The target is an Arc family DNA-binding protein from Pseudomonas: MSDKKQQAAYPLRMPPSLREAVEQAAHESKRSVNAEIISRLELSLAAEQRLTEFISAERARELSDIVERNLPKKLRDAFQAEIYSAAQGGAGGVVVSGQYLGLDPDVEAHEAIMSDVVRELREAGYGADRFSFYEIDITFYPEEAAE

The starting binder is an antibody Fv: VH: EVKLHQSGAELVNPGASVKISCKAPGYPPTNLPIEWVKQRPGHGLEWIGEIQLGDGDTNYNEKFKDKATFTADTSSNTAYMQLSSLTSDDSAVYYCAKGSLAYWGQGTTVTVSS VL: DIELTQSPSSMYASLGERVTITCKASQDIGNGLNWFQQKPGKSPKTLIYHATKLRDGVPSRFSGSGSGQDYSLIISSLEFEDMGIYYCLQLYSNPYTFGGGTKLELK

Predicted starting complex, target first:
């Protein structure tokens, strides 16, 4: 039999409140509902592995691939949390880093992710100064900080 | 942008000590270490070391460990560098910096009278 | 300590000229190298980070290249405001160390 057919749909019944929450999350992540569900399932299954024995090299590659696909969201969520924490403390800005979130200077696509993050921060009204591969200085009052 | 404000120029006698301040208002105190740099005409730039404002953890360039002492006041977001047993070789402009030397204070000139 | 050897120590160049300044590290520093400009009586100003990345607000005529031990700062077409002293700085290993500087003067 040919395996060239597109993957068949799986009919899924959701409670209305769950469907609304997933639809909202997909909108906030700027992707389709299907992509949002797949991403969350992949991440949930990746987190399921217990550390009672060594994982296979194949499983390690699968987890790595899932993390790579979700890196942009991981970075944005982490930086958002740092902004929120700094603002609650009365700070005028915060420095954020992707160093321990999976950002790799040897992966060209990761540079594009950080460039997009800087642009998005500026669009949201922040000052954003990328002073290293991993790090962004985020200012809440760019008119006062700009020179 | 991180802004760093240093204390003013110092004229001091040989053998004395001096304490330079560096204030970083408006940012969380534990975000990045404060670093100290010495600049003398004809001798270039030298990294003295760094201090974490949040916990006071220090890292000194071995060359300066018997010359410089770092302290911090987390409540005022201020780092200090004390230079001891001053000689004419200590006459220089001293900078504080943050962000792996991406953001610099205005500098503090120390002049040791000969 | 990691030694950075900058060349030349000084140079004269004409407006519109392409300028190249080199920095050689005593070991591989993994692109942990910055370039900065300092004008008399002023604080240093970072131009290039991570060997090749142009910091925002720096004119596009500036670029960085190199890897491993050998790095260069390039000014594609020299302008009058580019006069000053240029330094390389390694951030790979403590203590952080600086190149000796390159004074760039109008010919």
């Amino acid at each position: 039999m040919s395996d060239k057919k597109q993957q068949a749909a799986y009919p899924l019944r959701m409670p209305p409140s769950l469907r609304e929450a997933v639809e909202q999350a997909a909108h906030e992540s700027k992707r389709s509902v299907n992509a949002e569900i797949i991403s969350r399932l992949e991440l949930s299954l990746a987190a399921e592995q217990r550390l009672t024995e060594f994982i296979s090299a194949e499983r390690a590659r699968e987890l790595s691939d899932i993390v790579e696909r979700n890196l942009p969201k991981k970075l944005r969520d982490a930086f958002q949390a740092e902004i929120y924490s700094a603002a609650q403390g009365g700070a005028g800005g915060v420095v954020v880093s992707g160093q321990y979130l999976g950002l790799d200077p040897d992966v060209e696509a990761h540079e594009a992710i950080m460039s997009d993050v800087v642009r998005e921060l500026r669009e949201a009204g922040y000052g954003a100064d990328r002073f290293s591969f991993y790090e962004i200085d985020i200012t809440f009052y760019p008119e006062e900080a700009a020179e | 942008e991180v802004k760093l404000h240093q204390s003013g120029a110092e004229l001091v006698n040989p053998g004395a000590s001096v304490k330079i301040s560096c204030k970083a208002p408006g940012y969380p105190p534990t975000n990045l270490p404060i670093e100290w740099v010495k600049q003398r005409p004809g001798h270039g730039l030298e990294w003295i070391g760094e201090i974490q404002l949040g916990d006071g953890d220090t890292n000194y360039n071995e060359k300066f460990k018997d010359k410089a002492t770092f302290t911090a006041d987390t409540s005022s977001n201020t780092a200090y560098m004390q230079l001891s047993s001053l000689t004419s070789d200590d006459s220089a402009v001293y900078y504080c910096a943050k962000g792996s030397l991406a953001y610099w204070g205005q500098g503090t000139t120390v002049t040791v009278s000969s | 300590d990691i030694e950075l050897t900058q060349s030349p120590s000084s140079m004269y160049a004409s407006l519109g000229e392409r300028v190249t300044i080199t920095c050689k590290a005593s070991q591989d520093i993994g692109n942990g190298l910055n370039w900065f400009q300092q004008k008399p009586g002023k604080s240093p100003k970072t131009l290039i980070y991570h060997a090749t990345k142009l910091r925002d607000g720096v004119p596009s005529r500036f670029s960085g290249s190199g890897s491993g031990q050998d790095y260069s700062l390039i000014i594609s077409s020299l302008e009058f405001e580019d006069m000053g002293i240029y330094y390389c700085l390694q951030l790979y290993s403590n203590p952080y160390t600086f190149g000796g500087g390159t004074k760039l003067e109008l010919k």

The site centres on two target strands, around Val94 and around Phe131 and Asp137, flanked by helices bearing Glu111 and Arg122. Binder residues are marked VH or VL and numbered sequentially along each chain; unmarked residues are the target's. All structures and binding effects here come from computation, not experiment. Each step alters the parent, the best design so far.

VH Asn31 rests against Val95 and hydrogen-bonds to its backbone. Is VH Asn31Leu favourable? No, it is predicted to be unfavourable, and the parent stays. No reliable pose emerges, perhaps because leucine's side chain cannot make that bond.

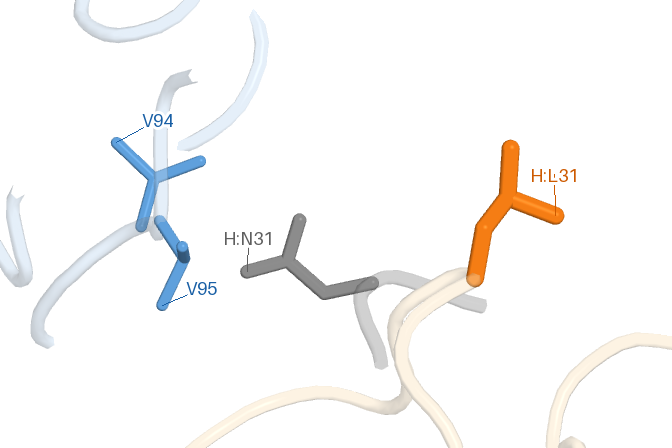
VH Asn31Leu on the parent's pose near Val94 and Val95, with the old side chain gray, the new orange and target residues blue. Only one of the repeated predictions is pictured each time, with dashes for its possible hydrogen bonds; a bond that most other predictions lack is treated as absent in the text.

VH Gly99 only grazes Phe131. Does VH Gly99Asn compromise binding? It doesn't; predicted binding strengthens, and the change is kept. Asparagine packs against Phe131 and Asp137 and hydrogen-bonds to the latter, while VH Lys98 gains a salt bridge there. This small donor seems to suit the carboxylate, although VH Tyr103 loses some packing.

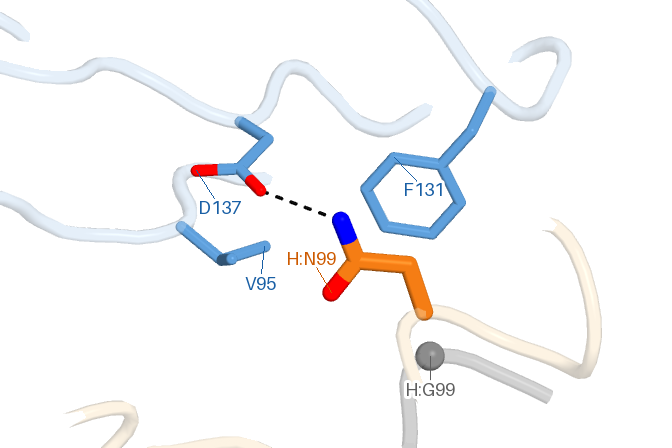
VH Gly99Asn with Val95, Phe131 and Asp137.

VH Tyr27 lies against Gly92 and Gly93 and hydrogen-bonds to Asp137. Does VH Tyr27Thr give the target a stronger partner? No, a weaker one is predicted, so it is dropped. The pose becomes uncertain; threonine is probably too short to reach Asp137 as tyrosine does.

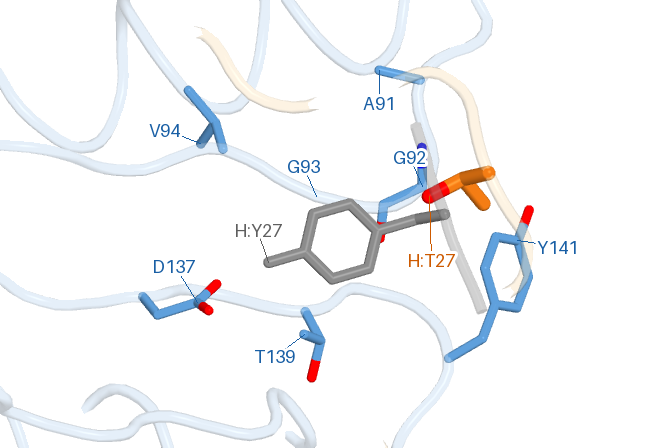
VH Tyr27Thr on the parent's pose, near Gly92, Gly93 and Asp137.

VH Tyr27 retains those contacts, and VL Tyr49 covers Arg130, Phe131 and Ser132. Is VH Tyr27Phe/VL Tyr49Val favourable? No, it is computed to be strongly unfavourable and is discarded. No dependable pose remains. Losing either the first tyrosine's hydroxyl or the second's ring could be responsible.

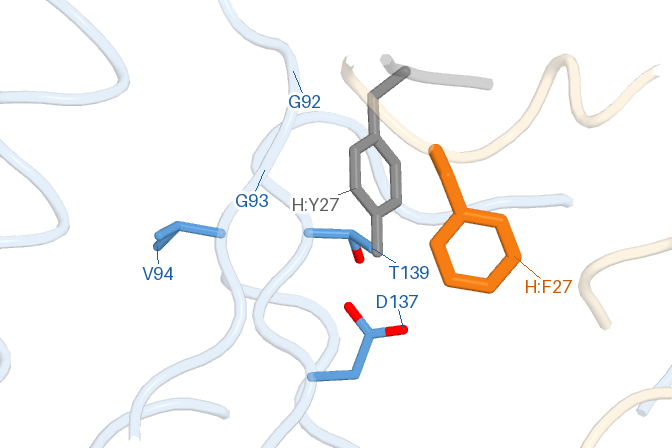
VH Tyr27Phe on the parent's pose, near Gly93 and Asp137.

VH Pro28 touches Ala91, and VH Ser100 touches Phe131. Tell me if VH Pro28Ser/Ser100Lys compromises binding. It doesn't; modelled binding improves, and both changes carry forward. Serine packs against Ala86 and Val94, and both it and VH Gly26 gain backbone hydrogen bonds with Gly93. Lysine keeps the Phe131 contact and adds a salt bridge to Glu135. Either could help: serine supplies the backbone NH that proline lacks, and lysine complements an acid.

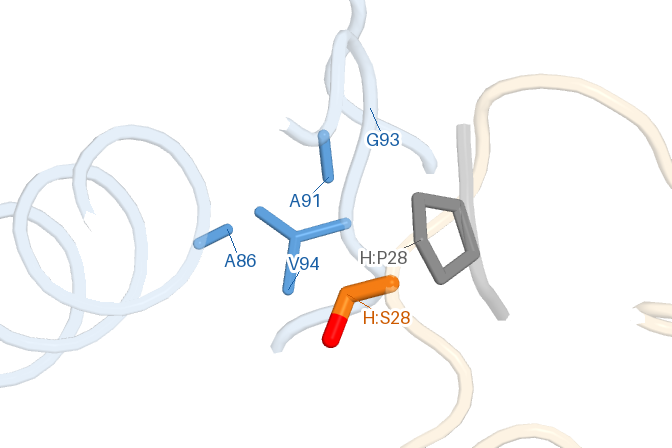
VH Pro28Ser near Ala86, Gly93 and Val94, with the old binder laid onto the new pose.

VH Ser28 now meets Ala86, Gly93 and Val94, while VH Tyr103 hydrogen-bonds to Asp129. Does VH Ser28Thr/Tyr103His make a stronger partner? No, the prediction is weaker, and the parent stands. Histidine preserves the Asp129 bond, but threonine merely brushes Ala91 and Gly92, and the backbone bonds of VH positions 26 and 28 vanish. Threonine's branch may disturb this pairing, though it is not tested alone.

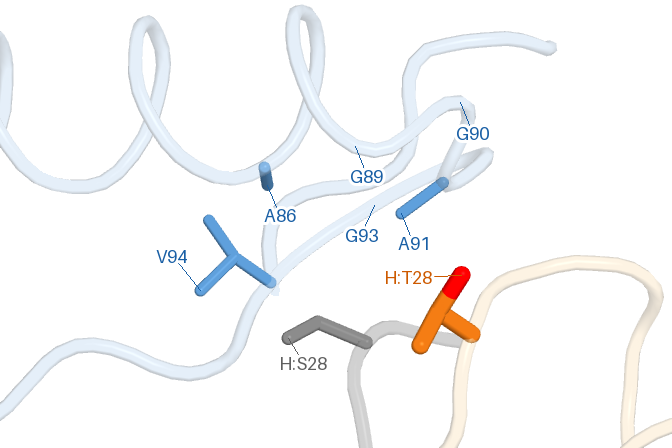
VH Ser28Thr with Ala86, Ala91, Gly93 and Val94.

VL Tyr49 spans Arg130 through Phe133 and hydrogen-bonds to Arg130; VL Asp56 pairs with Arg122. Is VL Tyr49Lys/Asp56Glu favourable? No, predicted binding is much worse, and both are dropped. The complex cannot be placed reliably. Swapping a ring for a positive charge beside Arg130 looks costlier than lengthening an acid, but the effects are not separated.

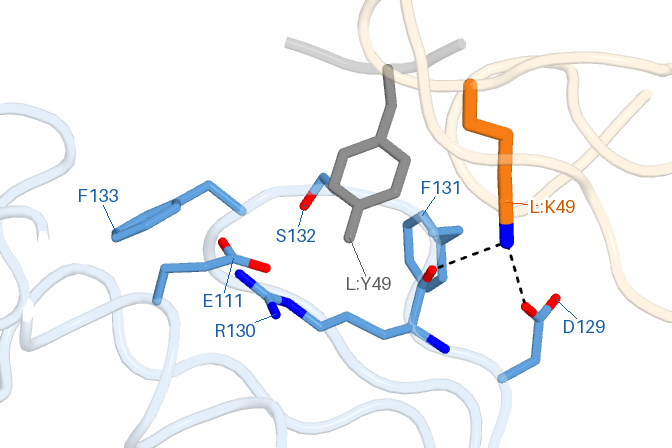
VL Tyr49Lys with Arg130, Phe131, Ser132 and Phe133.

VH Tyr27 contacts Gly93 and Asp137, and VH Ala102 skims Phe131. Does VH Tyr27Ile/Ala102Val compromise binding? No, predicted binding is intact, though without a gain the parent stays. The pose shifts: isoleucine meets Tyr141, Glu144 and Ala145, valine packs against Phe131, and VH Pro29 settles along Gly93 to Val95. This new packing may offset the lost backbone bonds to Gly92 and Gly93.

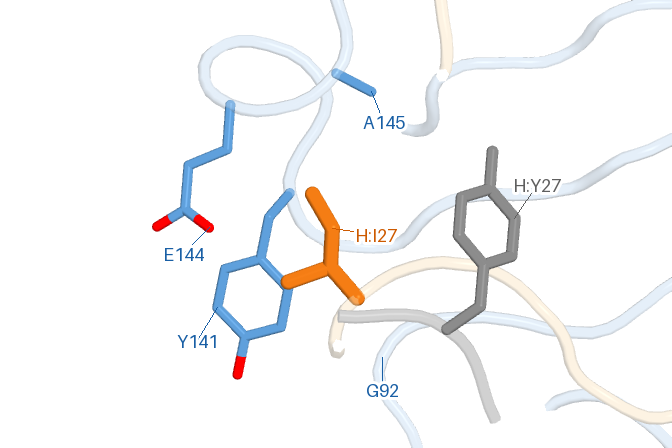
VH Tyr27Ile near Tyr141, Glu144 and Ala145, with the old binder laid onto the new pose.

Neither VH Pro29 nor VL Pro95 steadily touches the target in the parent. Does VH Pro29Thr/VL Pro95Thr yield a stronger partner? Yes, a stronger one is predicted, and it becomes the parent. Neither threonine makes a steady contact, so contacts do not explain the gain; altered loop shape is one possibility.

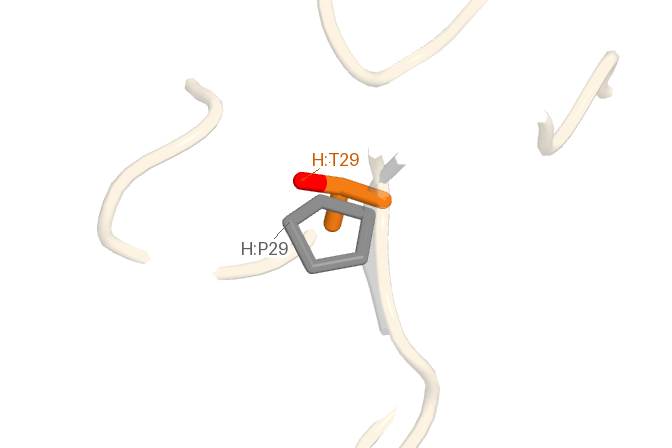
VH Pro29Thr, with no target residue close enough to draw.

VL Gly30 and VL Asn31 also lack stable contacts. Is VL Gly30Asn/Asn31Lys favourable? It is computed to be neutral and is not kept. The new asparagine grazes Asp106, and the lysine finds no lasting partner. VH Asn31 gains hydrogen bonds to Glu82 and the Val95 backbone, with no evident net benefit.

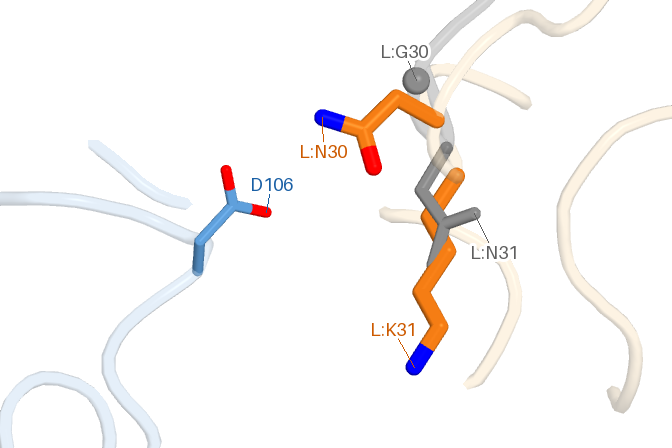
VL Gly30Asn/Asn31Lys with Asp106.

VH Asn99 packs against Phe131 and hydrogen-bonds to Asp137. Tell me if VH Asn99Tyr compromises binding. Yes, predicted binding suffers badly, so asparagine stays. Tyrosine touches Val95, Phe131 and Asp137 but lacks the hydrogen bond, and the pose moves, breaking VH Gly26's backbone bonds. The ring is probably too bulky here.

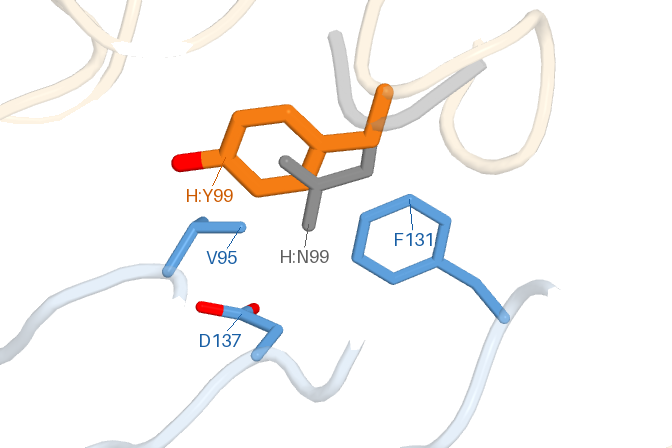
VH Asn99Tyr with Val95, Phe131 and Asp137.

VL Gly30 and VL Asn94 have no steady target partners. Does VL Gly30Asn/Asn94Thr make a stronger partner? No, an equivalent one is predicted, and the parent remains. VH Tyr27 picks up Val94, but neither new residue engages the target, which probably explains the small effect.

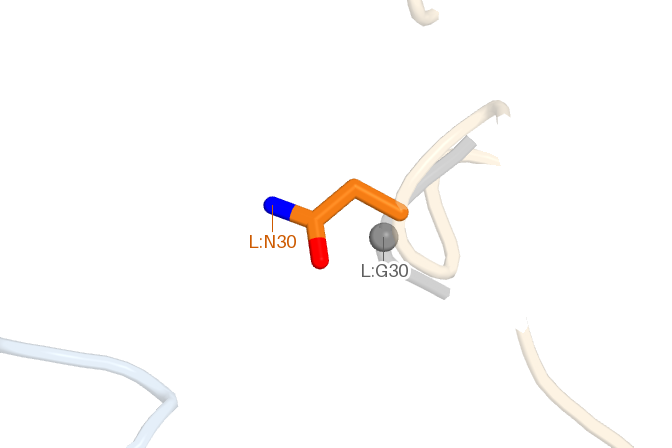
VL Gly30Asn, with no target residue within drawing range.

VH Gly26 bonds backbone to backbone with Gly92 and Gly93, and VL Lys53 forms a salt bridge with Glu111. Is VH Gly26Ala/VL Lys53Val favourable? No, it is modelled as unfavourable and set aside. In a shifted pose, alanine loses contact, valine only brushes Glu111 and Phe133, and VH Tyr27 releases Asp137. The loss of glycine's backbone freedom or of lysine's charge could account for it.

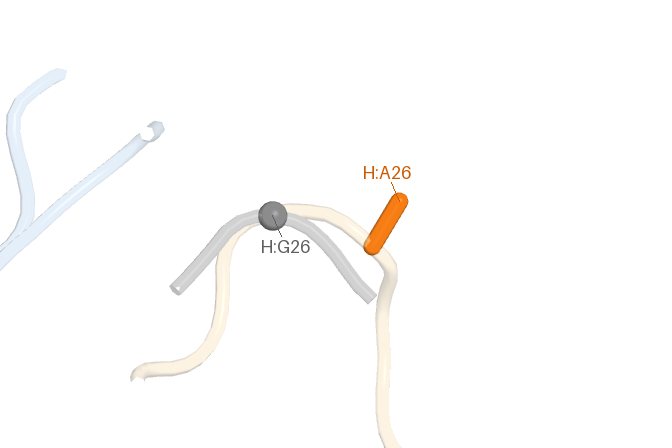
VH Gly26Ala, with no target residue near enough to show.

VL Tyr49 lies across Arg130 to Ser132, and VL Lys53 still pairs with Glu111. Does VL Tyr49Val/Lys53Asn compromise binding? Yes, severely in the prediction, and neither is kept. No trustworthy pose results. A broad ring and a salt bridge go together, so the cause is unresolved, though every pair replacing this tyrosine has fared very poorly.

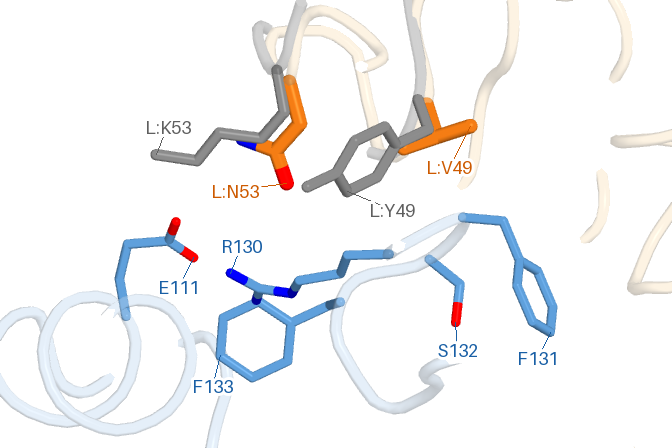
VL Tyr49Val/Lys53Asn on the parent's pose, near Glu111 and Arg130 to Phe133.

VH Tyr27 touches Gly93 and Thr139 and bonds to Asp137; VL Arg55 pairs with Asp129. Does VH Tyr27Asp/VL Arg55Gln offer a stronger partner? No, a far weaker one is predicted, and it is discarded. The pose is unresolved. Adding an acid near Asp137 and removing Asp129's countercharge could both hurt.

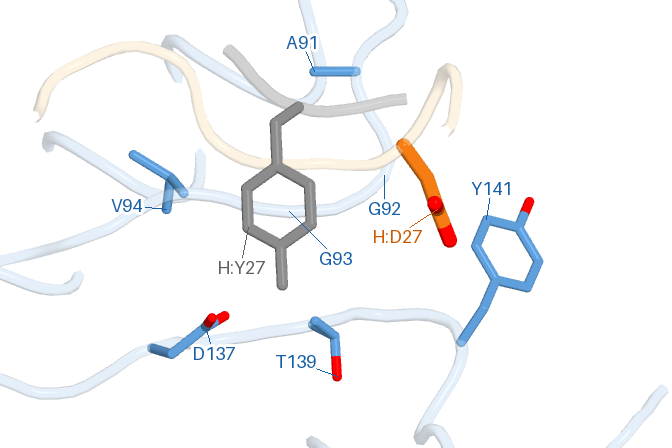
VH Tyr27Asp on the parent's pose, near Gly93, Asp137 and Thr139.

VH Pro33 and VH Gln52 make no consistent target contact. Is VH Pro33Ile/Gln52Asn favourable? Yes, it is predicted to be, and both are kept. Neither new residue holds the target, but VH Thr30 now packs against Val94, and VH Asn31 touches Val95 and bonds to its backbone. The pair may help indirectly by reseating CDR-H1.

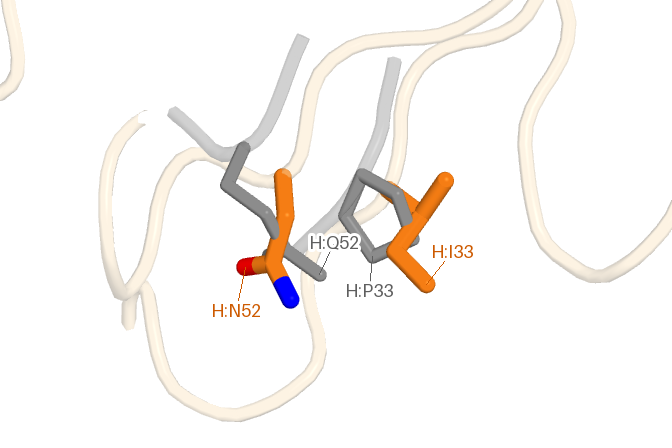
VH Pro33Ile/Gln52Asn, with no target residue close enough to draw.

The best design overall carries VH Pro28Ser/Pro29Thr/Pro33Ile/Gln52Asn/Gly99Asn/Ser100Lys and VL Pro95Thr. It is predicted to bind far better than the start, with moderate confidence in its interface.

Its sequence is: VH: EVKLHQSGAELVNPGASVKISCKAPGYSTTNLIIEWVKQRPGHGLEWIGEINLGDGDTNYNEKFKDKATFTADTSSNTAYMQLSSLTSDDSAVYYCAKNKLAYWGQGTTVTVSS VL: DIELTQSPSSMYASLGERVTITCKASQDIGNGLNWFQQKPGKSPKTLIYHATKLRDGVPSRFSGSGSGQDYSLIISSLEFEDMGIYYCLQLYSNTYTFGGGTKLELK

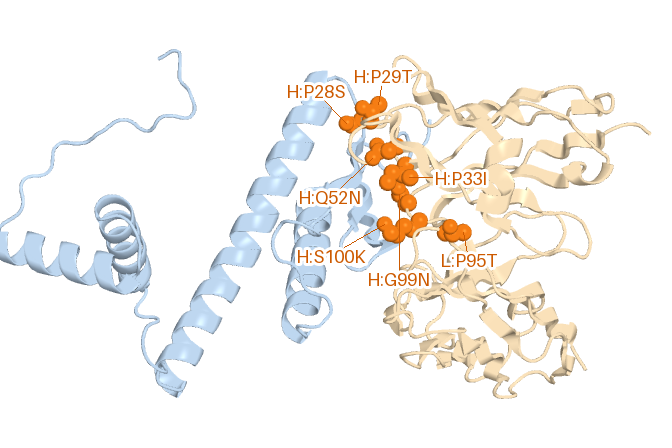
The final complex, with the target pale blue, the binder pale orange and side chains that differ from the start as orange spheres.

The predictions favor a CDR-H1 that pairs with the target backbone from Gly92 to Val95, using VH Gly26, a small VH Ser28 and a polar VH Asn31. Around Asp137 they favor hydrogen-bond donors and positive charge from VH Tyr27, VH Lys98 and a compact VH Asn99, with VH Lys100 reaching Glu135. The stretch from Arg130 to Phe133 appears to want rings, supplied by VL Tyr49 and VL His50. VL Arg55 and VH Tyr103 meet Asp129, while VL Asp56 matches Arg122.

They disfavor leucine at VH 31, a bulky ring at VH 99 and threonine at VH 27, where the only tolerated replacement, isoleucine, comes with a second change and a different pose. On evidence from paired changes alone, they also discourage replacing VL Tyr49, disturbing VH Gly26 or VH Ser28, and neutralizing VL Lys53 or VL Arg55. Replacing loop prolines accompanies several predicted gains, though no step isolates its effect.